Redesigning a minibinder for a bacterial thioesterase

The target was a bacterial thioesterase: MSCSGIMKIPEGYQLFEYVDPFEDLVGPLCFKETGTGDLIFAFEAGPRHANTSGKIHGGMLMTFADFALCLTAIHGLPGERCVTVSLNCEFTAPGEVGDFIQSTAKVVRRTRSLAFVRGEIMAEKRILLNYSAIVKRLPRTNAQRRDKLS

The starting minibinder was: SKEEIREIFEEIVDALYDAYYDALDAIEEAGGGGDDEETDDALDEVDEANTAIMRALYRAYMRALR

Computed backbone of the complex, before any changes:
Amino acid sequence: MSCSGIMKIPEGYQLFEYVDPFEDLVGPLCFKETGTGDLIFAFEAGPRHANTSGKIHGGMLMTFADFALCLTAIHGLPGERCVTVSLNCEFTAPGEVGDFIQSTAKVVRRTRSLAFVRGEIMAEKRILLNYSAIVKRLPRTNAQRRDKLS
Amino acid sequence: SKEEIREIFEEIVDALYDAYYDALDAIEEAGGGGDDEETDDALDEVDEANTAIMRALYRAYMRALR
């Protein structure tokens, strides 16, 4: 693992600009913006993500879903963060060690205080998880930026 | 520099959120609790304006960092 101050991520992808110790522990979790402005999220599934049967732990997929849905909800809205109020997941196929696991999501509706997000997690052609979520919209406070770590 | 651009951007965003929340508070106070249609419409309009402004600032910031 090469994370001595610079985490290795797939070409074209980036880390979220604020430090999240849990996401860094299980990550790197990363994303990229497409030419249309949409986000694609990813992580590389490794042995440390596996459950006792050798499949990717459902909790890891849920953590990844939470990463993707929250960033989708706040994308393009500087100074905003969110807190997940509810997350519903349907596990439709197992993930495997070695999978390049991706997610996409969209905001179905945004009100003054809430965002409703739906998305899915996939490995190549397999859908691993469908999710829907409600997040509470909040102002961002005192988060540690990655580019100010010294 | 990119760091200077980012710092200016963050200051602008903070100031706009302060104004946004002040506007929401003022509208709520004028409406006596915010349960009527006109108050809700006004709150929605302020939120929609803030969202549009923030999206425009984000795009400008991303272009400035290129």
């Amino acid at each position: 693992m090469s994370c001595s101050g610079i985490m290795k991520i797939p070409e074209g992808y980036q880390l979220f600009e604020y430090v999240d110790p849990f996401e860094d522990l299980v990550g790197p979790l990363c994303f990229k913006e497409t030419g249309t402005g949409d986000l694609i999220f990813a992580f590389e599934a490794g042995p440390r993500h596996a459950n006792t049967s050798g499949k990717i732990h459902g909790g890891m997929l849920m953590t990844f879903a939470d990463f993707a849905l929250c960033l989708t909800a706040i994308h393009g809205l500087p100074g905003e963060r969110c807190v997940t109020v509810s997350l519903n997941c349907e596990f439709t196929a197992p993930g495997e060690v070695g999978d390049f696991i991706q997610s996409t999501a969209k905001v179905v509706r945004r009100t003054r205080s809430l965002a409703f997000v739906r998305g899915e997690i996939m490995a190549e052609k397999r859908i691993l998880l469908n999710y829907s979520a409600i997040v509470k919209r909040l102002p961002r406070t005192n988060a540690q930026r990655r580019d100010k770590l010294s | 520099s990119k760091e200077e651009i980012r710092e200016i951007f963050e200051e602008i965003v903070d100031a706009l959120y302060d104004a946004y929340y002040d506007a929401l508070d003022a509208i709520e106070e004028a409406g006596g609790g915010g349960d009527d249609e006109e108050t809700d419409d006004a709150l929605d309009e302020v939120d929609e304006a803030n969202t549009a402004i923030m999206r425009a600032l984000y795009r400008a910031y991303m272009r400035a960092l290129r």

All structures and changes in binding described here were computed predictions, unconfirmed by experiment.

The first variant changed the binder's threonine 51 to valine. Thr51, on the second helix, only grazed the target's Leu77 and Arg137. The replacement was predicted to boost binding, and the variant became the current lead. Val51 rested against target Leu77, and binder Asp40 gained a backbone hydrogen bond to target Arg112. Valine has a methyl where threonine has a hydroxyl, which probably suited the greasy leucine.

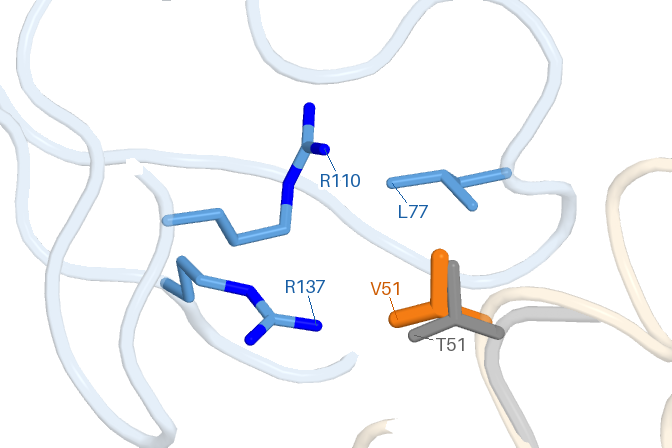
Threonine 51 to valine near target Leu77, Arg110 and Arg137, with the old side chain gray, the new one orange and target residues blue. Only one of the repeated predictions is pictured each time, with dashes for its possible hydrogen bonds; the text counts only contacts that most of the models share.

Next came glutamate 3 to lysine, phenylalanine 9 to leucine, glutamate 10 to tyrosine and leucine 43 to glycine. The glutamates had formed salt bridges with target Lys148 and Arg145, while Phe9 touched target Pro78 and Leu43 target Arg112. This variant ranked far lower than the current lead and could not be placed reliably on the target. Lost charge pairs and a helix-loosening glycine may both have contributed.

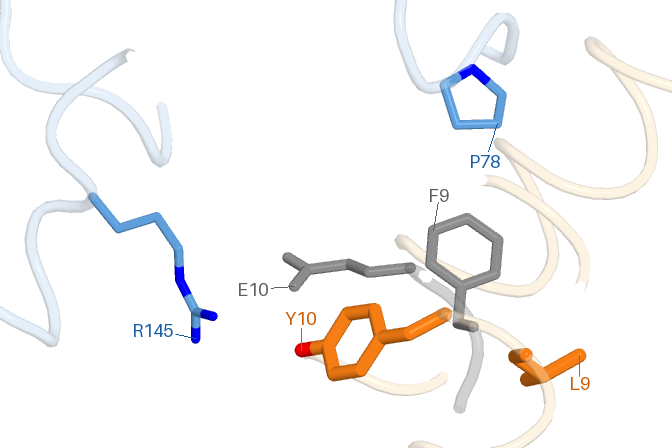
Glutamate 10 to tyrosine and phenylalanine 9 to leucine, overlaid on the lead's pose near target Pro78 and Arg145.

Another variant combined arginine 6 to histidine, glutamate 7 to leucine, tyrosine 17 to asparagine and aspartate 44 to glutamate. Arg6 had contacted target Glu17 and Arg145, and Glu7 had no steady partner. Tyr17 hydrogen-bonded to the target's Pro78 backbone, and Asp44 paired with its Arg112. Predicted binding diminished sharply, leaving no dependable arrangement. Asparagine may have been too short to stand in for tyrosine.

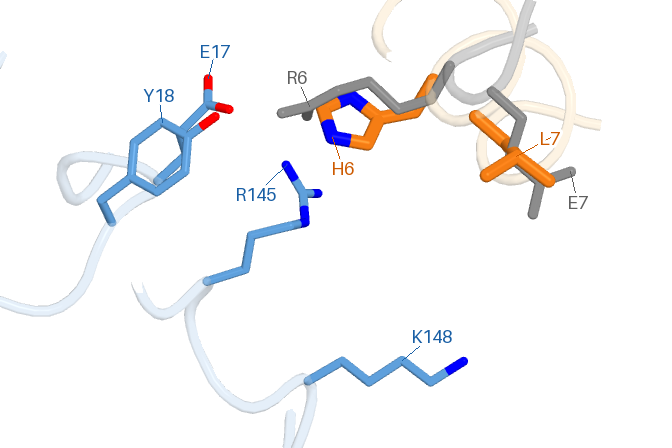
Arginine 6 to histidine and glutamate 7 to leucine near target Glu17 and Arg145.

Phenylalanine 9 to valine, tried alone, altered a first-helix contact with target Pro78. It ranked lower. Val9 made no lasting contact, and binder Glu10 lost its salt bridge to target Arg145. Aromatic rings stack well on proline, and valine probably lacked the reach.

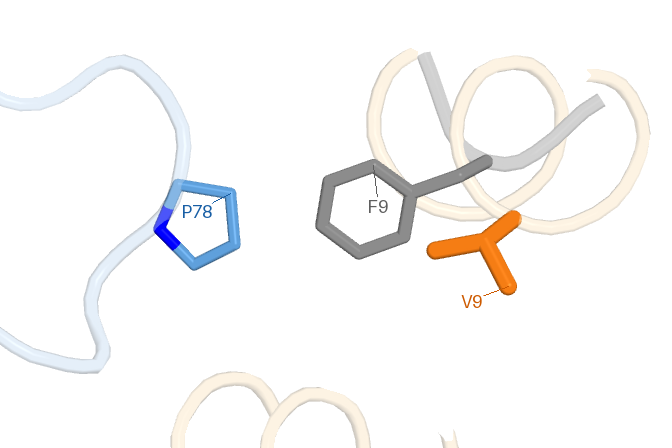
Phenylalanine 9 to valine beside target Pro78.

Arginine 6 to glutamate came with phenylalanine 9 to glutamine, valine 13 to methionine and aspartate 47 to histidine. Arg6 had paired with target Glu17 and Asp47 with target Arg137, while Phe9 and Val13 lay against target Pro78. The combination ranked much lower, with its placement uncertain. It plausibly disturbed both charge pairing and the nonpolar cover over the proline.

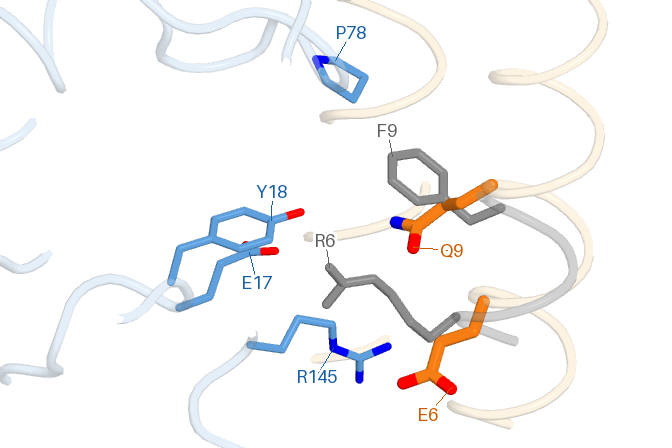
Arginine 6 to glutamate and phenylalanine 9 to glutamine, overlaid on the lead's pose near target Glu17, Pro78 and Arg145.

The next replacements were valine 13 to tyrosine, tyrosine 21 to glutamine, leucine 43 to arginine and tyrosine 58 to leucine. In that order, the old residues had met the target at Pro78, Pro139 (faintly), Arg112, and His75 and Gly76. The set was predicted to diminish binding greatly, and no clear complex emerged. Arg43 may have repelled target Arg112.

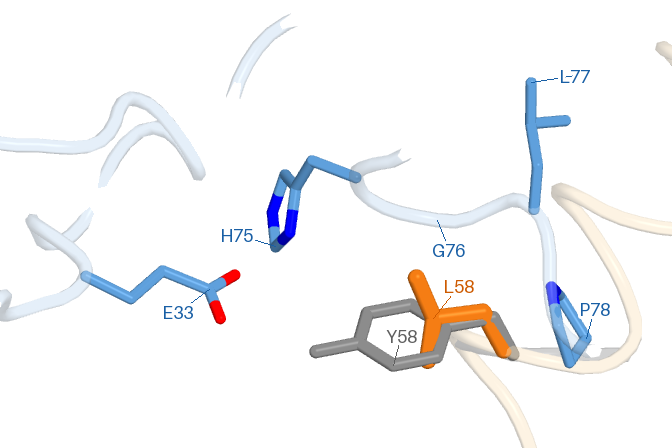
Tyrosine 58 to leucine, overlaid on the lead's pose near target Glu33, His75 and Gly76.

Valine 13 to glutamine was joined by tyrosine 17 to histidine, aspartate 44 to tryptophan and arginine 55 to asparagine. Val13 and Tyr17 had engaged target Pro78, Asp44 target Arg112, and Arg55 target Leu77. The variant ranked far lower and had no trustworthy position. A polar group facing the proline and a missing acid were possible causes.

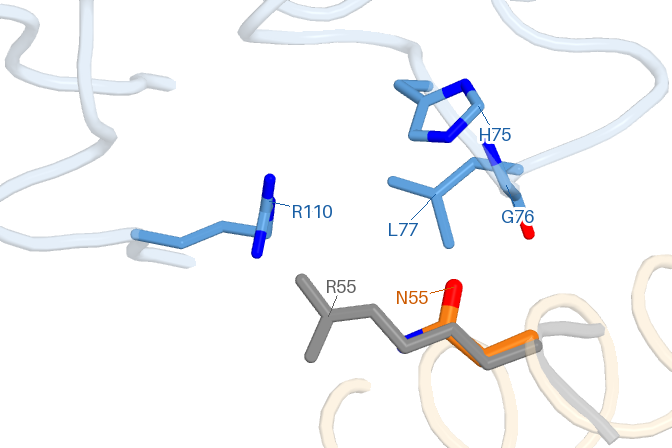
Arginine 55 to asparagine, overlaid on the lead's pose near target Leu77 and Arg110.

Then came tyrosine 17 to isoleucine, aspartate 40 to threonine, aspartate 44 to leucine and aspartate 47 to glutamate. Tyr17 had touched target Pro78 and Gly79, while the aspartates lined one face of the second helix, opposite target Arg112 and Arg137. Modelled binding diminished steeply, and the docking was unresolved. Removing both acidic partners of target Arg112 probably mattered.

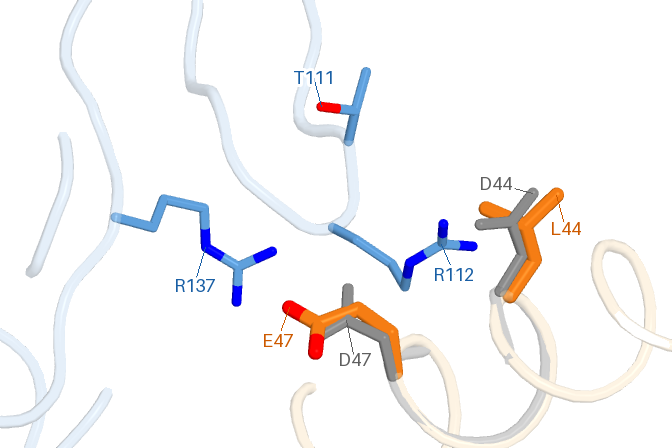
Aspartate 47 to glutamate and aspartate 44 to leucine, overlaid on the lead's pose near target Arg112 and Arg137.

Glutamate 3 to tryptophan, aspartate 47 to threonine, valine 51 to leucine and tyrosine 58 to threonine followed. The acids had paired with target Lys148 and Arg137, while Val51 and Tyr58 lay along the target loop from His75 to Leu77. This design ranked much lower, without a reliable fit. Threonine could supply neither a charge nor a broad ring, which may explain part of the drop.

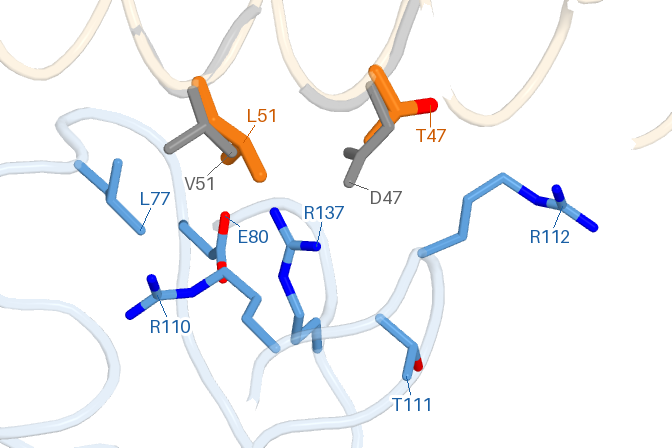
Aspartate 47 to threonine and valine 51 to leucine, overlaid on the lead's pose near target Leu77 and Arg137.

One variant changed leucine 43 to tryptophan, aspartate 44 to glutamine, arginine 55 to tyrosine and tyrosine 58 to asparagine. The first pair had contacted target Arg112, and the second the target's His75 to Leu77 stretch. It was predicted to diminish binding severely, and its contacts could not be trusted. Extra bulk and less negative charge may have suited target Arg112 poorly.

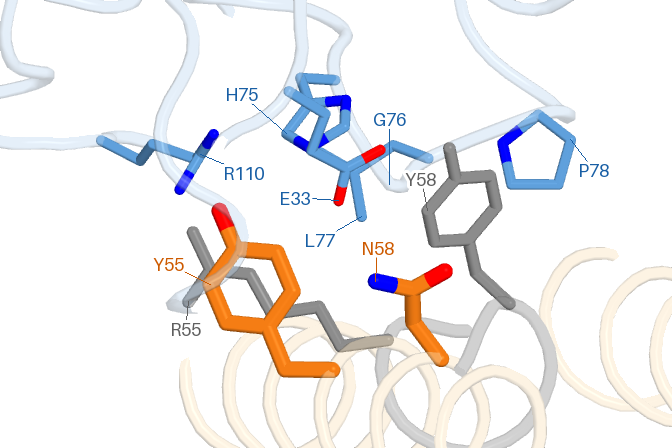
Arginine 55 to tyrosine and tyrosine 58 to asparagine near target His75, Gly76 and Leu77.

Isoleucine 8 to valine accompanied phenylalanine 9 to tyrosine, aspartate 40 to glutamate and methionine 54 to valine. Ile8 had no regular target contact, Phe9 touched target Pro78, Asp40 paired with target Arg112, and Met54 covered target Leu77 and Pro78. The variant ranked higher and became the current lead.

Val54 kept the loop contacts and Glu40 the salt bridge, while Tyr9 only brushed the proline. Binder Tyr58 gained a hydrogen bond to target Glu33, although binder positions 17 and 40 lost their backbone hydrogen bonds. These chemically mild replacements may have refined the fit, but none could be credited alone.

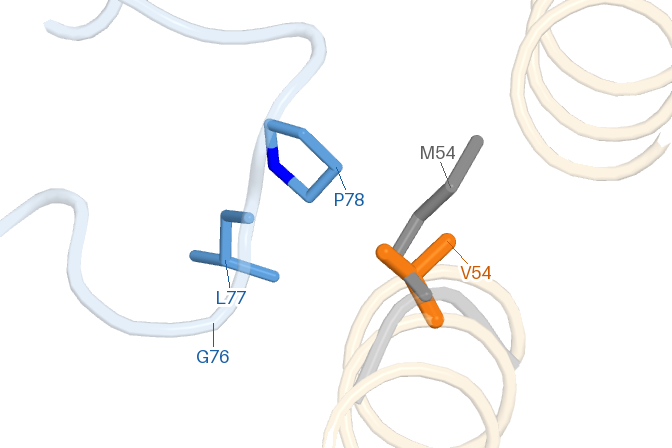
Methionine 54 to valine beside target Gly76, Leu77 and Pro78.

The following variant carried tyrosine 17 to leucine, glutamate 40 to leucine, aspartate 44 to histidine and aspartate 47 to glycine. Tyr17 had leaned on target Gly79, and the acids had paired with target Arg112 and Arg137. It ranked far lower, with no settled orientation. Stripping the acidic face probably left those arginines without partners.

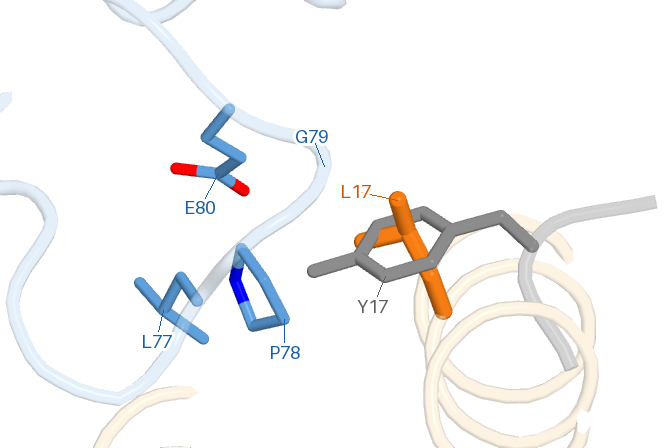
Tyrosine 17 to leucine near target Pro78 and Gly79.

Glutamate 4 to leucine, glutamate 7 to arginine and glutamate 11 to arginine were tried with arginine 55 to leucine. The glutamates had no steady target partners, and Arg55 touched target Leu77 close to target Arg110. Together they were predicted to boost binding greatly, and all were carried into the current lead.

Leu55 settled against target Gly76 and Leu77. On the first helix, Val13 and Tyr17 gained contact with target Arg140, and Asp14 formed a salt bridge to it, while Arg6 and Glu10 lost their bridges to target Asp147 and Arg145. Leucine plausibly relieved repulsion between arginines, though the first helix's altered charge could also have contributed.

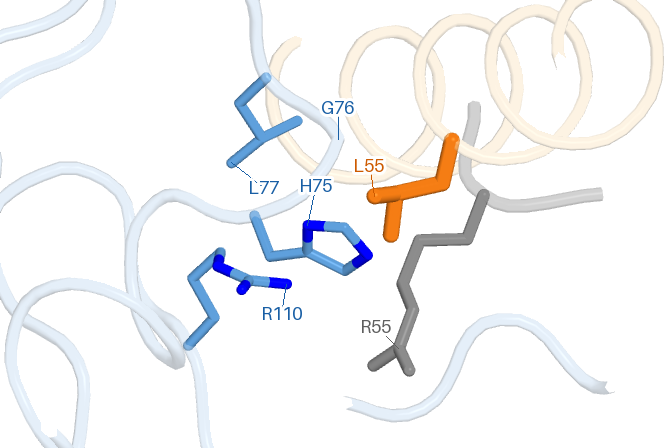
Arginine 55 to leucine near target Gly76, Leu77 and Arg110.

Next were tyrosine 17 to histidine, tyrosine 21 to arginine, leucine 43 to isoleucine and aspartate 44 to threonine. Both tyrosines had lain against target Arg140, with Tyr21 also hydrogen-bonding to its backbone and touching target Thr141 and Asn142. Leu43 and Asp44 had met target Arg112. The variant ranked much lower, and its placement was doubtful. Losing the tyrosine rings and a salt bridge may have loosened both helices' contacts.

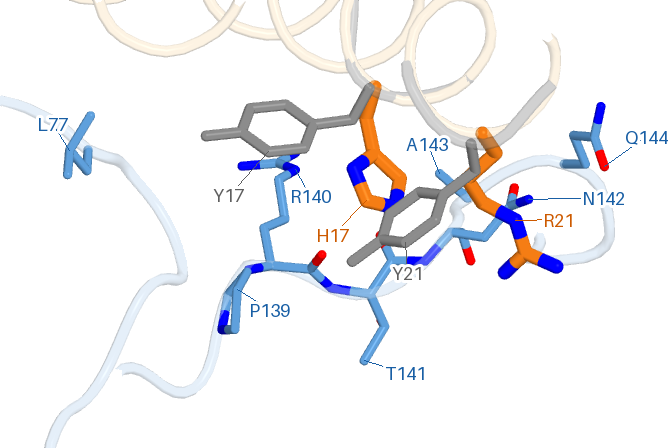
Tyrosine 17 to histidine and tyrosine 21 to arginine, overlaid on the lead's pose near target Arg140, Thr141 and Asn142.

Glutamate 10 to serine came with aspartate 22 to asparagine, glutamate 40 to arginine and valine 51 to glutamine. Glu10 had skimmed target Arg140, Asp22 had no stable partner, Glu40 paired with target Arg112, and Val51 now rested on target Arg110. Computed binding diminished sharply, with no credible complex. Reversing the charge opposite target Arg112 was a likely contributor.

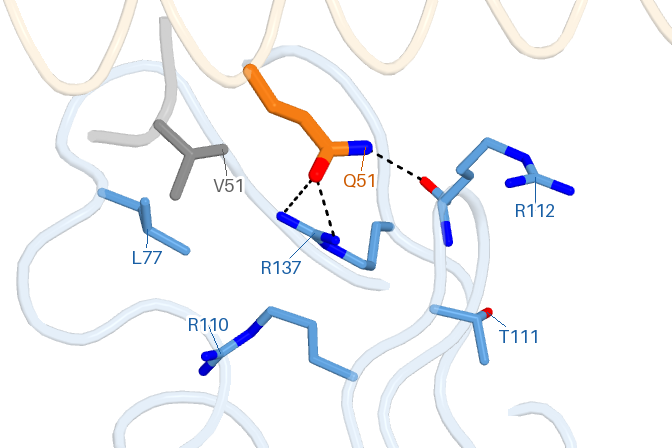
Valine 51 to glutamine near target Leu77 and Arg110.

Another set comprised aspartate 18 to threonine, glutamate 40 to threonine, leucine 55 to methionine and methionine 62 to asparagine. Their respective target partners had been Gln144, Arg112, Gly76 and Leu77, and, marginally, Glu33. It ranked lower. Asn62 hydrogen-bonded to target Glu33, but Thr18 lost contact, Thr40 made no salt bridge, and Met55 kept only target Leu77. The binder also shifted and lost contacts with target Arg140, so the losses apparently outweighed the new bond.

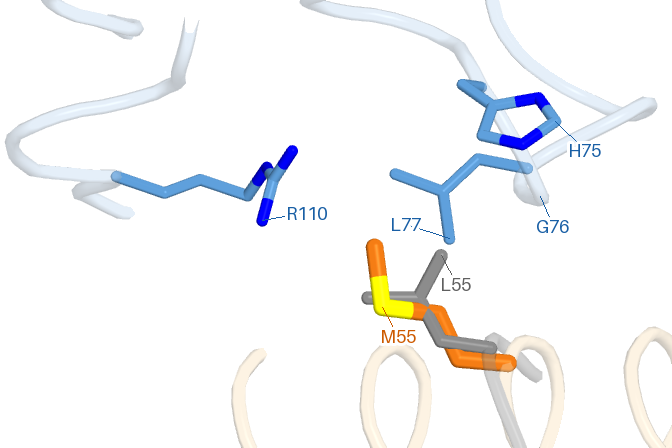
Leucine 55 to methionine near target Gly76 and Leu77.

Aspartate 14 to glutamine was combined with tyrosine 21 to leucine, aspartate 22 to threonine and methionine 62 to lysine. Asp14 and Tyr21 had held target Arg140, Asp22 lacked a partner, and Met62 grazed target Glu33. The result ranked far lower. Lys62 formed a salt bridge with target Glu33, but the binder moved and the other new residues made no steady contact. Releasing the target's Arg140 loop probably cost more than the bridge returned.

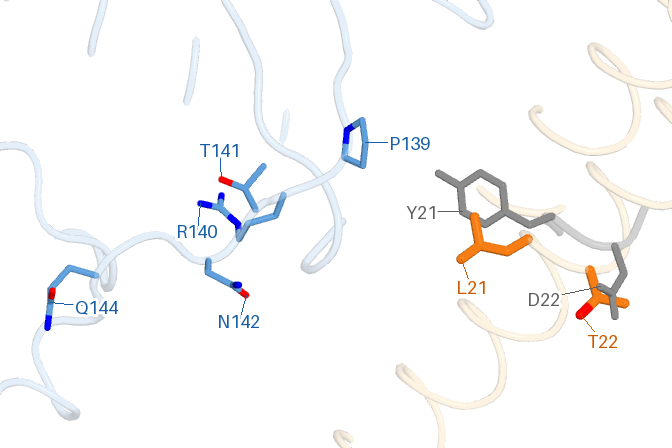
Tyrosine 21 to leucine and aspartate 22 to threonine near target Arg140, Thr141 and Asn142.

Threonine 39 to valine changed a second-helix residue with no consistent target contact. It was predicted to diminish binding. Val39 found no partner either, yet the binder shifted: Val13, Asp14 and Tyr17 left target Arg140, while Tyr17 met target Gly79 and Tyr21 target Pro139. Local contacts did not explain the movement.

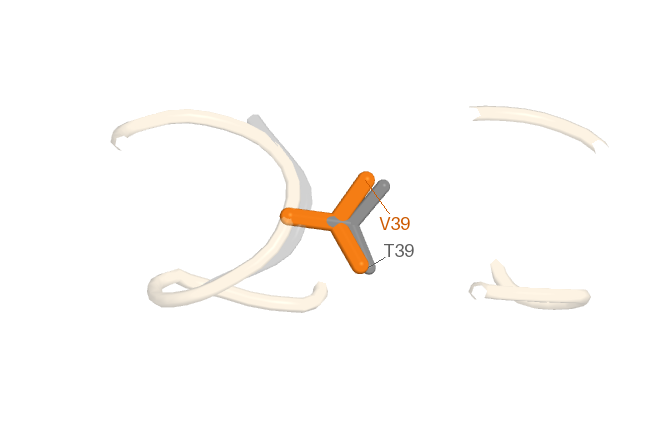
Threonine 39 to valine, with no target residue close enough to draw.

Valine 13 to leucine came with tyrosine 17 to aspartate, aspartate 47 to alanine and tyrosine 58 to glutamine. On the first helix, Val13 had touched target Pro78 and Arg140, and Tyr17 had rested on that same arginine. On the second, Asp47 had lain against target Arg112 and paired with target Arg137, while Tyr58 hydrogen-bonded to target Glu33 and covered target His75 and Gly76. The variant ranked far lower than the current lead, and its position on the target was uncertain. Giving up two broad rings and a salt bridge probably removed support from both helices.

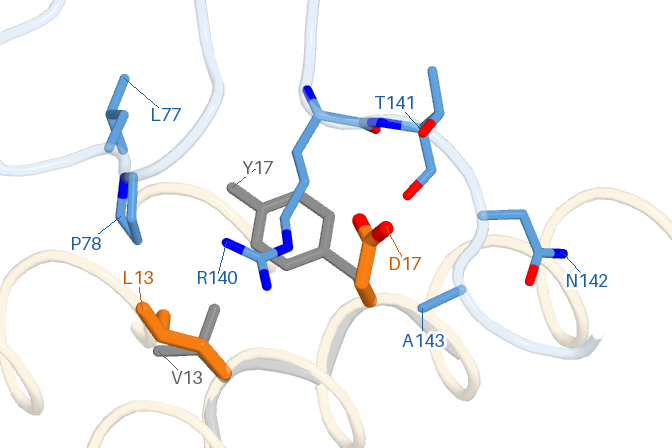
Tyrosine 17 to aspartate and valine 13 to leucine, overlaid on the lead's pose near target Pro78 and Arg140.

The best design overall was the lead that introduced Leu55, which ranked far higher than the start and had a confidently predicted interface. It carried Leu4, Arg7, Val8, Tyr9, Arg11, Glu40, Val51, Val54 and Leu55.

Its sequence was: SKELIRRVYERIVDALYDAYYDALDAIEEAGGGGDDEETEDALDEVDEANVAIVLALYRAYMRALR

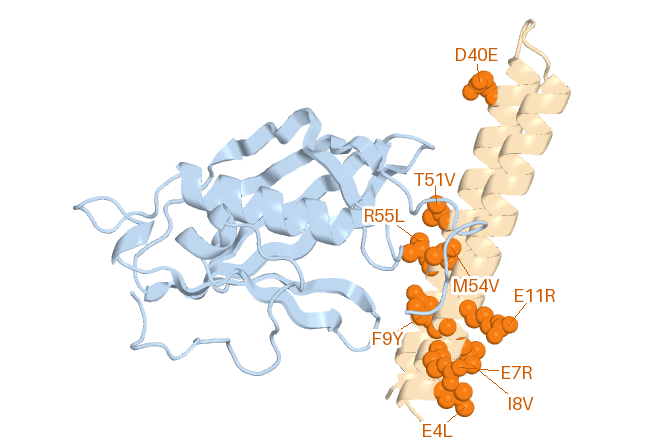
The final complex, with the target pale blue, the binder pale orange and side chains that differ from the start as orange spheres.

The predictions favored a binder that engaged three target regions. Opposite target Arg112 and Arg137, they preferred acids at binder positions 40, 44 and 47, with Leu43 alongside. Around the target's His75 to Pro78 loop and nearby Arg110, they favored nonpolar Val13, Val51, Val54 and Leu55, plus Tyr58 reaching target Glu33. Along the target's Arg140 to Gln144 loop, they favored acids at binder positions 14 and 18 and tyrosines at 17 and 21.

They argued against placing positive charge opposite the target's arginines, removing the acidic face, or shrinking the binder's aromatic residues. Because most replacements came in groups, the most direct evidence on side-chain choice was for valine over threonine at binder position 51, the reverse at 39, and phenylalanine over valine at 9.